Q: The target is a Cupin 2 conserved barrel domain-containing protein from Maritalea: MRVKFDDLLEKLPGPATRKWPNGVWFAPAFNSDTLSVQLYTPKTGTYPTPPGVNIIYLAIRGRADVSISGVRHDMQIGDVVPVEADVPHEFVSFTSDFAVYVVFWRSLAQIKKREKAKAEAKRKAEENA

The starting antibody Fv, numbered sequentially along each chain, is: VH: EVQLQQSGTVLARPGASVKMSCKASGYTFTDYIMHWVKQRPGQGLEWIGTINPSSGFTSYNQKFKGKAKLTAVTSASTAYMEVSSLTNEDSAVYYCTRESLKSDHGFDYWGQGTSVTVSS VL: DVLMTQTPLSLPVSLGDQASISCRSSQSVVDFGDDTYLEWYLQKPGQSPKLLIYKVSNRFSGVPDRFSGSGSGTDFTLKISRVEAEDLGVYYCFQYFFVPTFGGGTKLEIK

Computed backbone of the complex, before any changes:
Amino acid sequence: MRVKFDDLLEKLPGPATRKWPNGVWFAPAFNSDTLSVQLYTPKTGTYPTPPGVNIIYLAIRGRADVSISGVRHDMQIGDVVPVEADVPHEFVSFTSDFAVYVVFWRSLAQIKKREKAKAEAKRKAEENA
Amino acid sequence: EVQLQQSGTVLARPGASVKMSCKASGYTFTDYIMHWVKQRPGQGLEWIGTINPSSGFTSYNQKFKGKAKLTAVTSASTAYMEVSSLTNEDSAVYYCTRESLKSDHGFDYWGQGTSVTVSS
Amino acid sequence: DVLMTQTPLSLPVSLGDQASISCRSSQSVVDFGDDTYLEWYLQKPGQSPKLLIYKVSNRFSGVPDRFSGSGSGTDFTLKISRVEAEDLGVYYCFQYFFVPTFGGGTKLEIK
């Protein structure tokens, strides 16, 4: 399977929704239980990221400054920026043409922790019913 | 008593445009996103696009870009859709439906639909 | 784009039967933050669609508890434990993690 950059770009912006009332500025290229790849073209500096998920940013077009734990890093075409789970970060400036692939992934340990937590929550919900 | 009252049946000629309305009542119009859905006779549902009435943001299914245009007039609590360059494939019932900005519900209320028939 | 495949296309039942409707997406519709963007709608003959289930398994207000939704990832099921006459119509699954897409529909009808 091949997903083209231009095809993803044509899908943006996605719909306004409760979570994204001014549109979805990312387009999923691939999505599974353990790995997700999205094209992201930010309009704001904040991209809410899920807890307990590792991130890799792959710069495709334009330029940005990303703040990771308060430290600014220049991000240019071809740059790879990994961000470990739950590390605070945001895009503090970017060119209007900036585009980045975002890879979300979980390690085996993170998968097992998540599955254990879901099973415990289900058991507690059944006990409280 | 939430209501989405859509404008009446349209009979149109090929190449014309139609602008239909969806008037909201019983709730705060700007607390909800408006969506539009197409249903051709005897067929399923197809999402057209959205408008956020408070910001004016719009987004469209790629299939309907250039075909449909969404607007809203907040003072009238009314959303509009214009469908242009009509062909027989545009003959359908068009629904408006809302999505809350404040709760995790889906499309909880739908208009009654506007039937559009395109004939030569 | 995501393809939403519903099975069966037509489901003839007797009143009081259990009914089960399947919806399969061509890709996972689970956001990595564990939100699942899948809903079920019923369109009765001559009416607009109505919301039944949101976020896979949550019944919308006023929906009877004989309706239940389940599933994850790419495979989702709507069950009706005892079909009543008011349940007849066309059922649609719907996802909006990707471009919002309805399934092709499943017509629930009397044998």
């Amino acid at each position: 399977m091949r997903v083209k950059f231009d095809d993803l770009l044509e899908k943006l912006p996605g719909p306004a929704t409760r979570k994204w009332p001014n549109g979805v500025w990312f387009a999923p290229a691939f999505n599974s239980d353990t790995l997700s790849v999205q094209l992201y073209t930010p309009k704001t500096g904040t991209y809410p990221t899920p807890p307990g998920v590792n991130i890799i940013y792959l710069a495709i077009r334009g330029r940005a400054d990303v703040s990771i734990s308060g430290v600014r890093h220049d991000m240019q075409i071809g740059d790879v920026v990994p961000v470990e789970a739950d590390v605070p970060h945001e895009f503090v400036s970017f060119t209007s043409d900036f585009a980045v692939y975002v890879v979300f992934w979980r390690s085996l340990a993170q998968i097992k922790k998540r599955e254990k937590a879901k099973a415990e929550a289900k058991r507690k919900a059944e006990e409280n019913a | 008593e939430v209501q989405l009252q859509q404008s009446g049946t349209v009979l149109a000629r090929p190449g014309a445009s139609v602008k239909m309305s969806c008037k909201a009542s019983g709730y705060t119009f700007t607390d909800y996103i408006m969506h539009w859905v197409k249903q051709r006779p005897g067929q399923g549902l197809e999402w057209i696009g959205t408008i956020n009435p408070s910001s004016g943001f719009t987004s469209y299914n790629q299939k309907f870009k250039g075909k449909a245009k969404l607007t809203a007039v907040t003072s009238a609590s009314t959303a509009y859709m214009e469908v242009s360059s009509l062909t027989n494939e545009d003959s359908a019932v068009y629904y408006c439906t809302r999505e809350s900005l404040k709760s995790d519900h889906g499309f909880d209320y739908w208009g009654q639909g506007t039937s559009v028939t395109v004939s030569s | 784009d995501v393809l939403m495949t519903q099975t069966p296309l037509s489901l003839p039942v007797s009143l009081g039967d259990q009914a089960s409707i399947s919806c399969r997406s061509s890709q996972s519709v689970v956001d990595f933050g564990d939100d699942t963007y899948l809903e079920w709608y019923l369109q009765k003959p001559g009416q607009s669609p109505k919301l039944l289930i949101y976020k896979v398994s949550n019944r919308f207000s006023g929906v009877p508890d004989r309706f239940s939704g389940s599933g994850s990832g790419t495979d989702f099921t709507l069950k009706i434990s005892r079909v009543e006459a008011e349940d007849l119509g066309v059922y649609y699954c719907f996802q909006y993690f990707f471009v919002p897409t309805f399934g092709g529909g499943t017509k629930l009808e009397i044998k």

A: All structures and binding outcomes here are computer predictions, not measurements.

Q: The first step is VH T50L. What does the threonine do, and how does leucine compare?

A: VH T50, in CDR-H2, rests against target P15 and hydrogen bonds to the backbone of A16. The leucine variant is expected to be a much weaker binder. It cannot be placed reliably on the target, but a larger side chain with no hydroxyl may fit poorly against this loop.

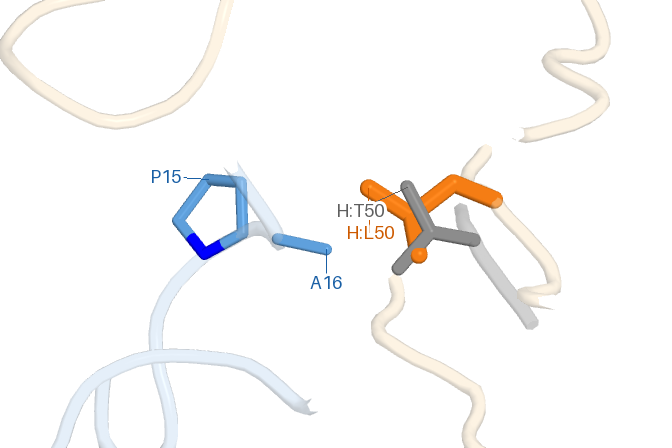
VH T50L is shown with the old side chain in gray, the new one in orange, and target P15 and A16 in blue. Each close-up shows one of several predicted models, with close polar atoms joined by dashes; the text goes by what most predictions agree on, which may be fewer bonds.

Q: What about VH N52Q/VL F97N?

A: VH N52, in CDR-H2, hydrogen bonds to the backbone of target P21, while VL F97, in CDR-L3, lies against target P28 and N31. The pair is predicted to impair binding. No dependable structure emerges, so neither the longer amide nor the missing ring can be singled out.

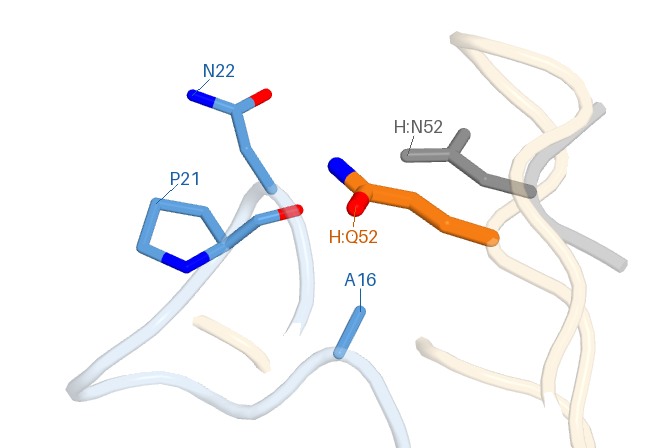
VH N52Q is shown beside target A16, P21 and N22.

Q: And VH S59N/VL S28T?

A: VH S59, in CDR-H2, hydrogen bonds to the target backbone at P13 and G14. VL S28, in CDR-L1, touches target N31 and S32, and its backbone bonds to N31. Together these changes are predicted to impair binding severely. The bound arrangement is uncertain, though either site might lack room for more than serine.

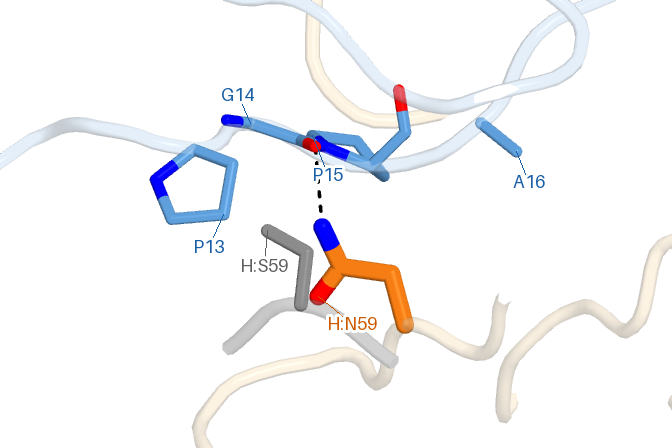
VH S59N appears with target P13 through A16.

Q: How does VL D34E fare?

A: VL D34, in CDR-L1, forms a salt bridge with target R114. Predicted binding is essentially unchanged, and the starting sequence remains the working design. Glutamate only grazes target P51 and R114, which suggests that the bridge contributes little.

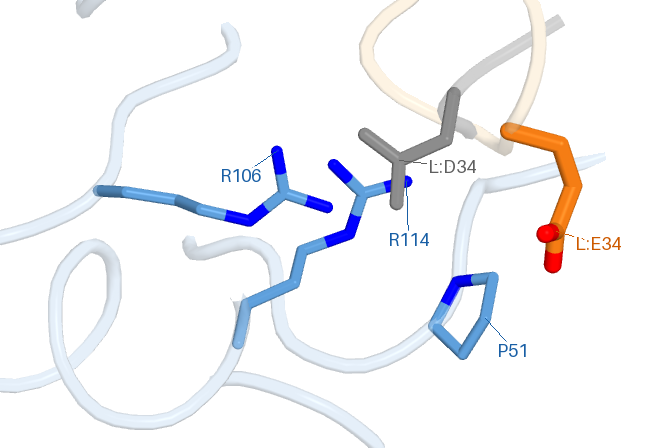
VL D34E is drawn with target P51, R106 and R114.

Q: What happens with VH T50Y?

A: This again replaces the threonine that meets target P15 and A16. The variant is expected to be a far weaker binder, and its placement is unreliable. Tyrosine has a hydroxyl and leucine does not, so size is the likelier shared problem.

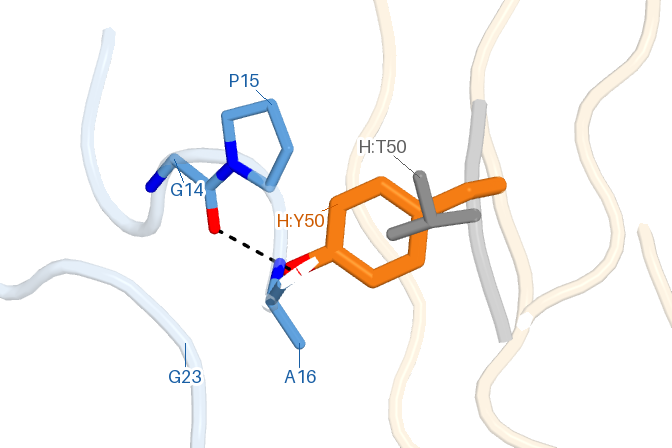
VH T50Y is shown near target G14, P15, A16 and G23.

Q: And VH F57L?

A: The ring of VH F57, in CDR-H2, lies across target P13, A16, N22 and G23. Leucine is predicted to impair binding greatly. There is no trustworthy structure to inspect, but hydrophobicity alone seems insufficient: a flat ring may cover this loop in a way that a branched side chain cannot.

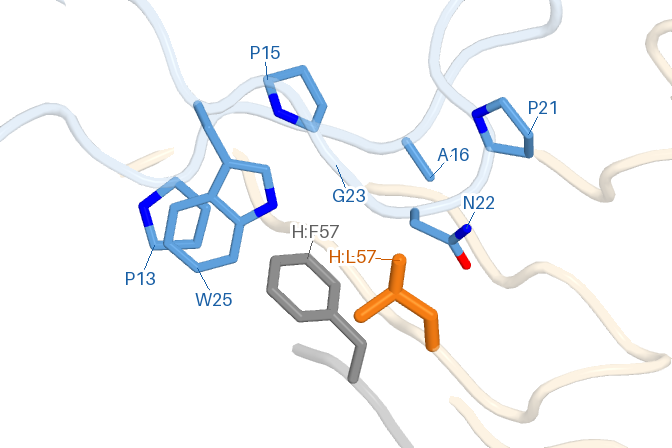
VH F57L appears among target residues including P13, A16, N22 and G23.

Q: What does VH E99G do?

A: VH E99, in CDR-H3, makes only glancing contact with target A16, T17 and R18. Glycine is predicted to improve binding and enters the working design. It has no lasting target contact itself, but VH F57 now reaches target P15 and VH L101 reaches target T17. Hydrogen bonds from VH N52, S55 and S59 to target P21, N22 and G14, respectively, disappear. Removing a bulky, charged group may let its hydrophobic neighbours settle against the target, outweighing those losses.

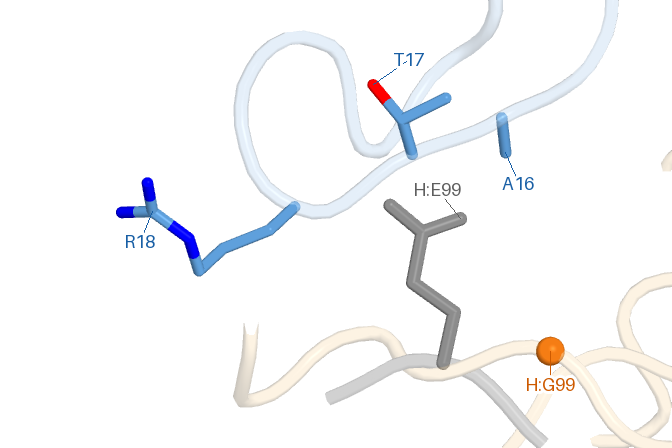
VH E99G is shown beside target A16, T17 and R18.

Q: From there, what about VH S103G/VL F32L?

A: VH S103, in CDR-H3, brushes target R18. VL F32, in CDR-L1, nestles among target D33 through S36, V53 and F104 through R106. This variant is expected to be a weaker binder. Glycine still brushes R18, and leucine keeps a backbone hydrogen bond to R106 but otherwise covers only T34, S36, V53 and F104. The contacts just gained by VH F57 and L101 vanish, as does the salt bridge from VH D104 to target R18, although VH Q62 gains a hydrogen bond to target E10. Poorer filling by leucine or a looser CDR-H3 could be responsible.

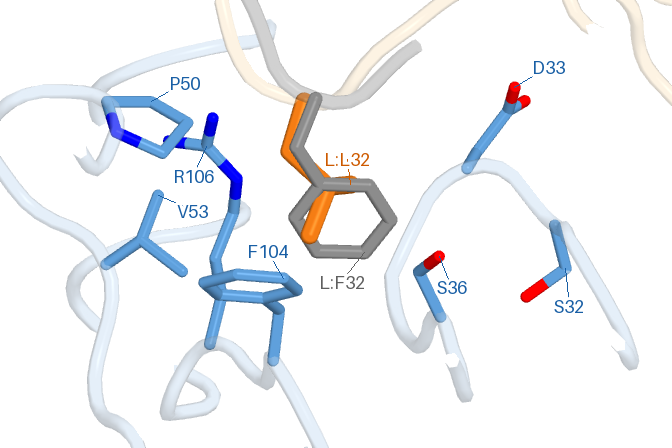
VL F32L is drawn with target residues including S36, V53, F104 and R106.

Q: And VH S103K/VL Y96N?

A: The serine is again at the edge of target R18, and VL Y96, in CDR-L3, leans on target T17. The step is predicted to impair binding. Lysine stays marginal, while asparagine scarcely reaches target P15 and T17. VH L101 loses target T17, VL F32 loses target D33, and VL D35 loses its salt bridge to target K19. The missing ring and the positive charge near R18 are both plausible causes.

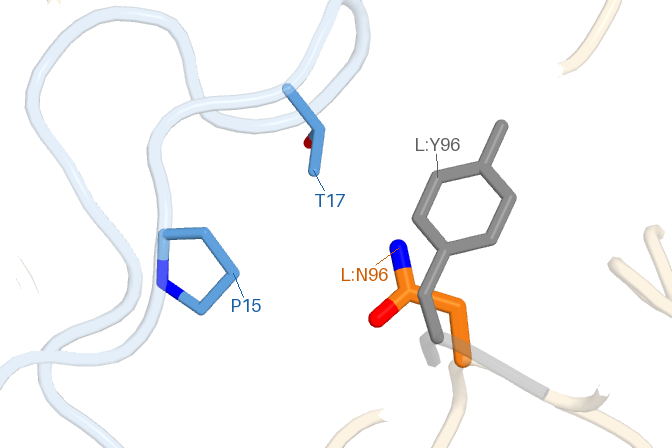
VL Y96N appears next to target P15 and T17.

Q: How about VH F57Y/VL D31H?

A: VH F57 now covers target P13, P15, A16 and G23, and VL D31, in CDR-L1, forms a salt bridge with target K19. A much weaker binder is expected, with no clear bound arrangement. The added hydroxyl may crowd the target loop, or losing the acid may leave K19 less well paired.

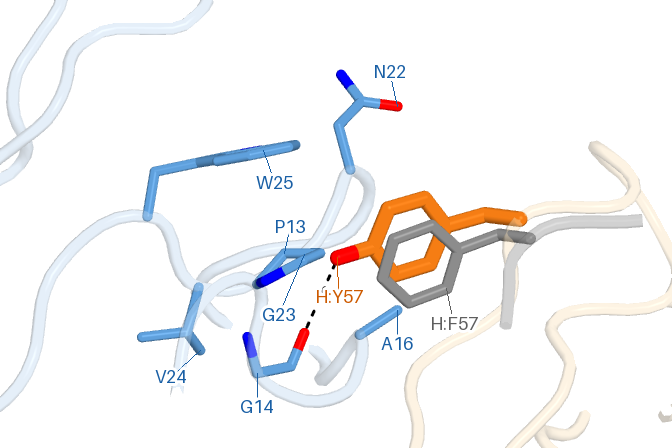
VH F57Y is shown with target residues including P13, A16, G23 and W25.

Q: What comes of VL G33Y?

A: VL G33, in CDR-L1, only skims target P50. Tyrosine is predicted to improve binding, so it joins VH E99G in the working design. It lies against target K19, W20, T49 and P50 and hydrogen bonds to the backbone of P48, while VL D34 gains a salt bridge to target R106. The ring probably covers surface that glycine leaves unused, and tryptophan and proline are good partners for aromatic groups.

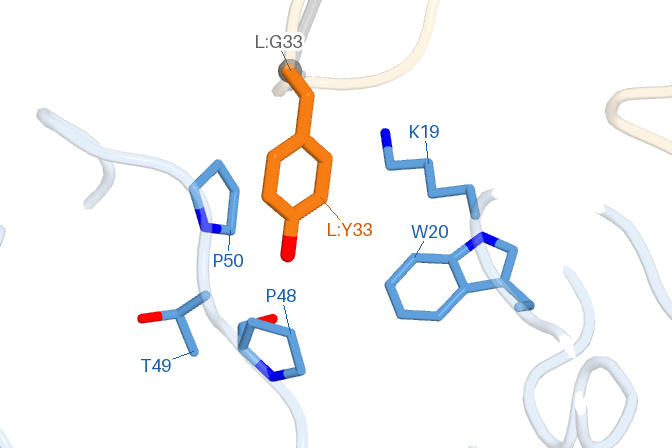
VL G33Y is drawn with target K19, W20, P48, T49 and P50.

Q: What about VH S59V?

A: The serine currently hydrogen bonds to the backbone of target P13 and touches G14 and P15. With valine, the design is expected to be a far weaker binder. Valine touches the same residues without the hydrogen bond, and VH F57 loses target P15, A16 and G23. A small hydroxyl side chain may hold this loop in position for the neighbouring ring.

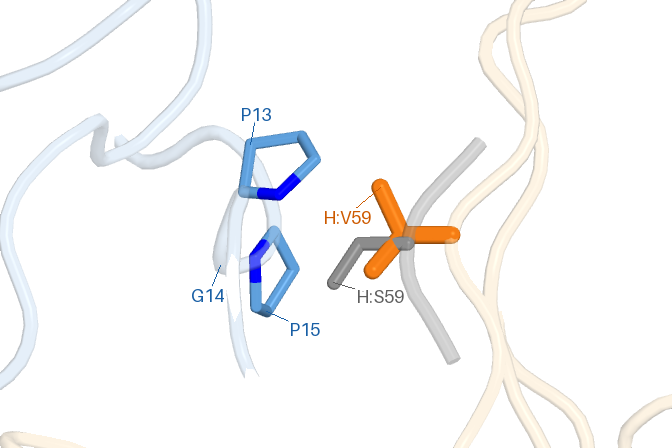
VH S59V appears beside target P13, G14 and P15.

Q: And VH L101K?

A: VH L101, in CDR-H3, sits against target A16 and T17. Lysine is predicted to impair binding sharply. It makes only faint contact with target R18, and VL Y96 also loses target T17. This patch seems to need a nonpolar partner, perhaps because burying a charge there is costly.

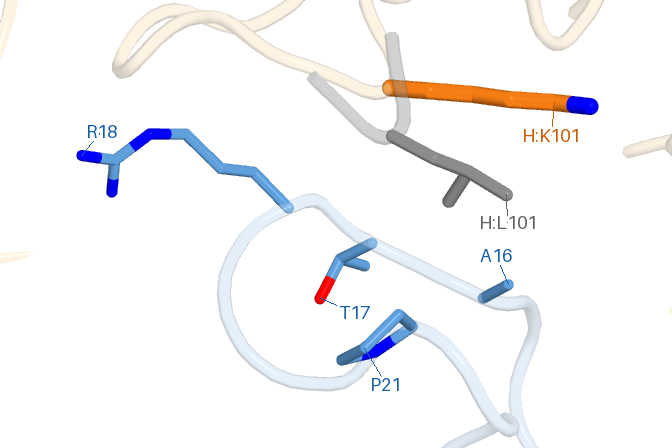
VH L101K is shown with target A16, T17, R18 and P21.

Q: What does the combination VH S59V/L101E give?

A: It replaces the serine at target P13 through P15 and the leucine at target A16 and T17. The result is expected to be a much weaker binder than the working design. Valine now just grazes target K11, glutamate hardly meets target R18, and VH F57 again loses P15, A16 and G23. Since valine alone is already very damaging, the glutamate's share is unclear, but it brings no rescue.

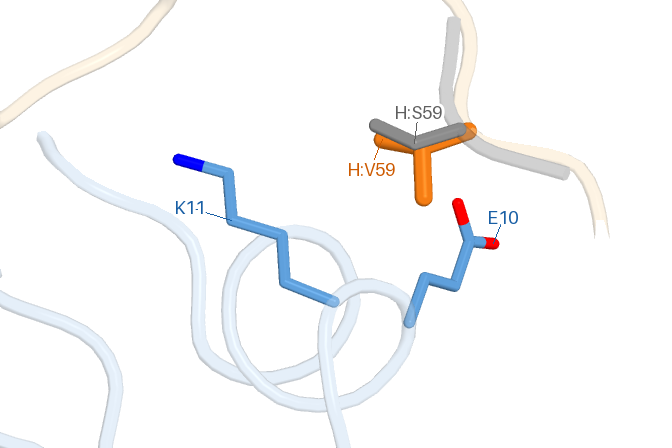
VH S59V is shown near target E10 and K11, with the old binder laid onto the new pose.

Q: How does VH D104T compare?

A: VH D104, in CDR-H3, lies against target R18 and forms a salt bridge with it. Threonine is predicted to impair binding. It still touches R18 but cannot pair with its charge, which is the likely cost. Elsewhere, VL Y33 adds contact with target P48 and VL D34 loses its bridge to target R106.

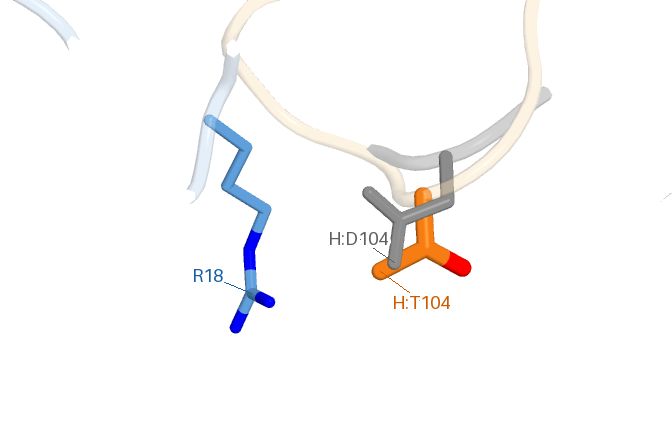
VH D104T is drawn beside target R18.

Q: And VL V30H/V99Q?

A: VL V30, in CDR-L1, hydrogen bonds through its backbone to target N31, and VL V99, in CDR-L3, touches target K11. This variant is expected to be a stronger binder, and both changes pass into the working design. Histidine keeps the backbone bond, while glutamine has little contact with K11. VL Y37 gains a hydrogen bond to target K19, VL Y33 settles against target P48, and VH Q62 meets target E10. VL S28 loses target S32, and VL D34 loses its bridge to target R106. The benefit may come from a small repositioning, but the contacts do not reveal which change matters.

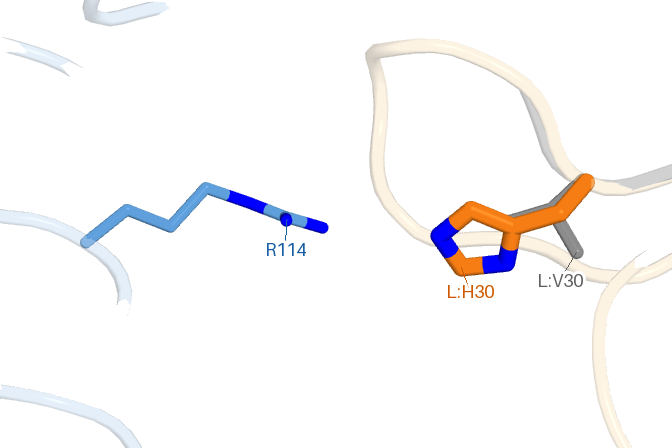
VL V30H is shown with target R114.

Q: What about VL Y33L/Y96P?

A: VL Y33 spans target K19, W20 and P48 through P50, and VL Y96 rests on target T17. Replacing both is predicted to impair binding severely. Leucine retains only K19 and P50, with no hydrogen bond to P48, and proline merely brushes target P15. VH W47 loses target P15, and VL F32 loses target D33 and V53. New contacts from VL F97 to target W20 and F26, and a restored bridge from VL D34 to target R106, do not compensate. Either lost ring could matter, and proline may also distort CDR-L3.

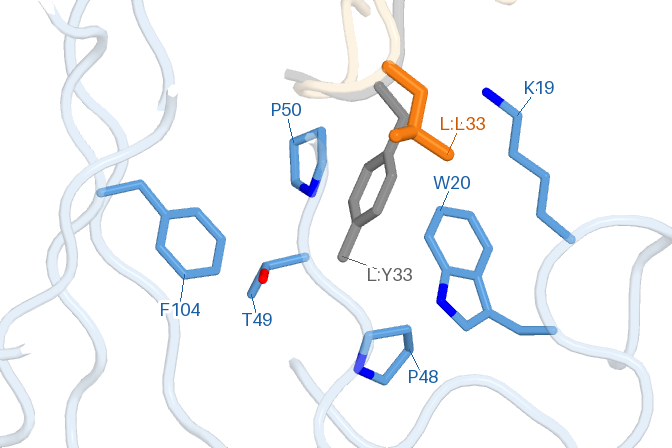
VL Y33L appears with target K19, W20, P48 through P50, and F104.

Q: Which design comes out best overall?

A: The one carrying VH E99G and VL V30H/G33Y/V99Q. It is expected to be a much stronger binder than the start, and its interface is modelled with confidence. Its sequence is: VH: EVQLQQSGTVLARPGASVKMSCKASGYTFTDYIMHWVKQRPGQGLEWIGTINPSSGFTSYNQKFKGKAKLTAVTSASTAYMEVSSLTNEDSAVYYCTRGSLKSDHGFDYWGQGTSVTVSS VL: DVLMTQTPLSLPVSLGDQASISCRSSQSVHDFYDDTYLEWYLQKPGQSPKLLIYKVSNRFSGVPDRFSGSGSGTDFTLKISRVEAEDLGVYYCFQYFFQPTFGGGTKLEIK

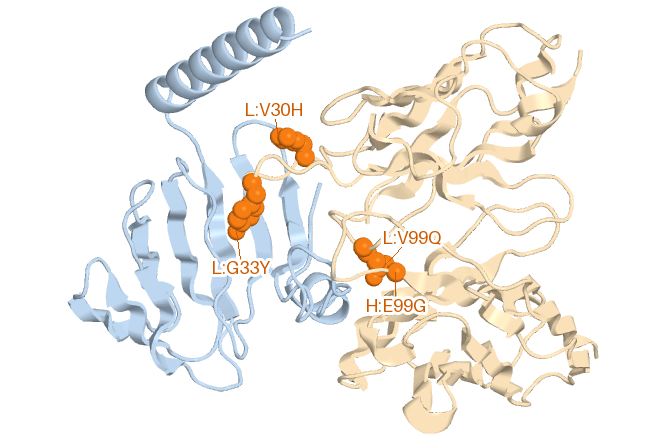
The whole final complex shows the target in pale blue and the binder in pale orange, with side chains that differ from the start as orange spheres.

Q: So what does this target want from a binder?

A: Along the target loop from P13 to R18, the predictions favor small hydroxyl side chains at VH T50 and S59, phenylalanine at VH 57, nonpolar leucine at VH 101, and an acid at VH 104 to pair with R18. They also prefer glycine to glutamate at VH 99, apparently to let that surface fit closely.

On VL, they favor tyrosine at 33, against target W20 and P48 through P50. The rings of VL F32, Y96 and F97, and the acid of VL D31 facing target K19, look worth keeping, although that evidence comes only from paired changes. VL H30 and Q99 are likewise supported only together, while VL 34 accepts either aspartate or glutamate.

The predictions argue against bulk at VH 50, leucine at VH 57, valine at VH 59, a charge at VH 101 (most clearly lysine), and removing the charge at VH 104.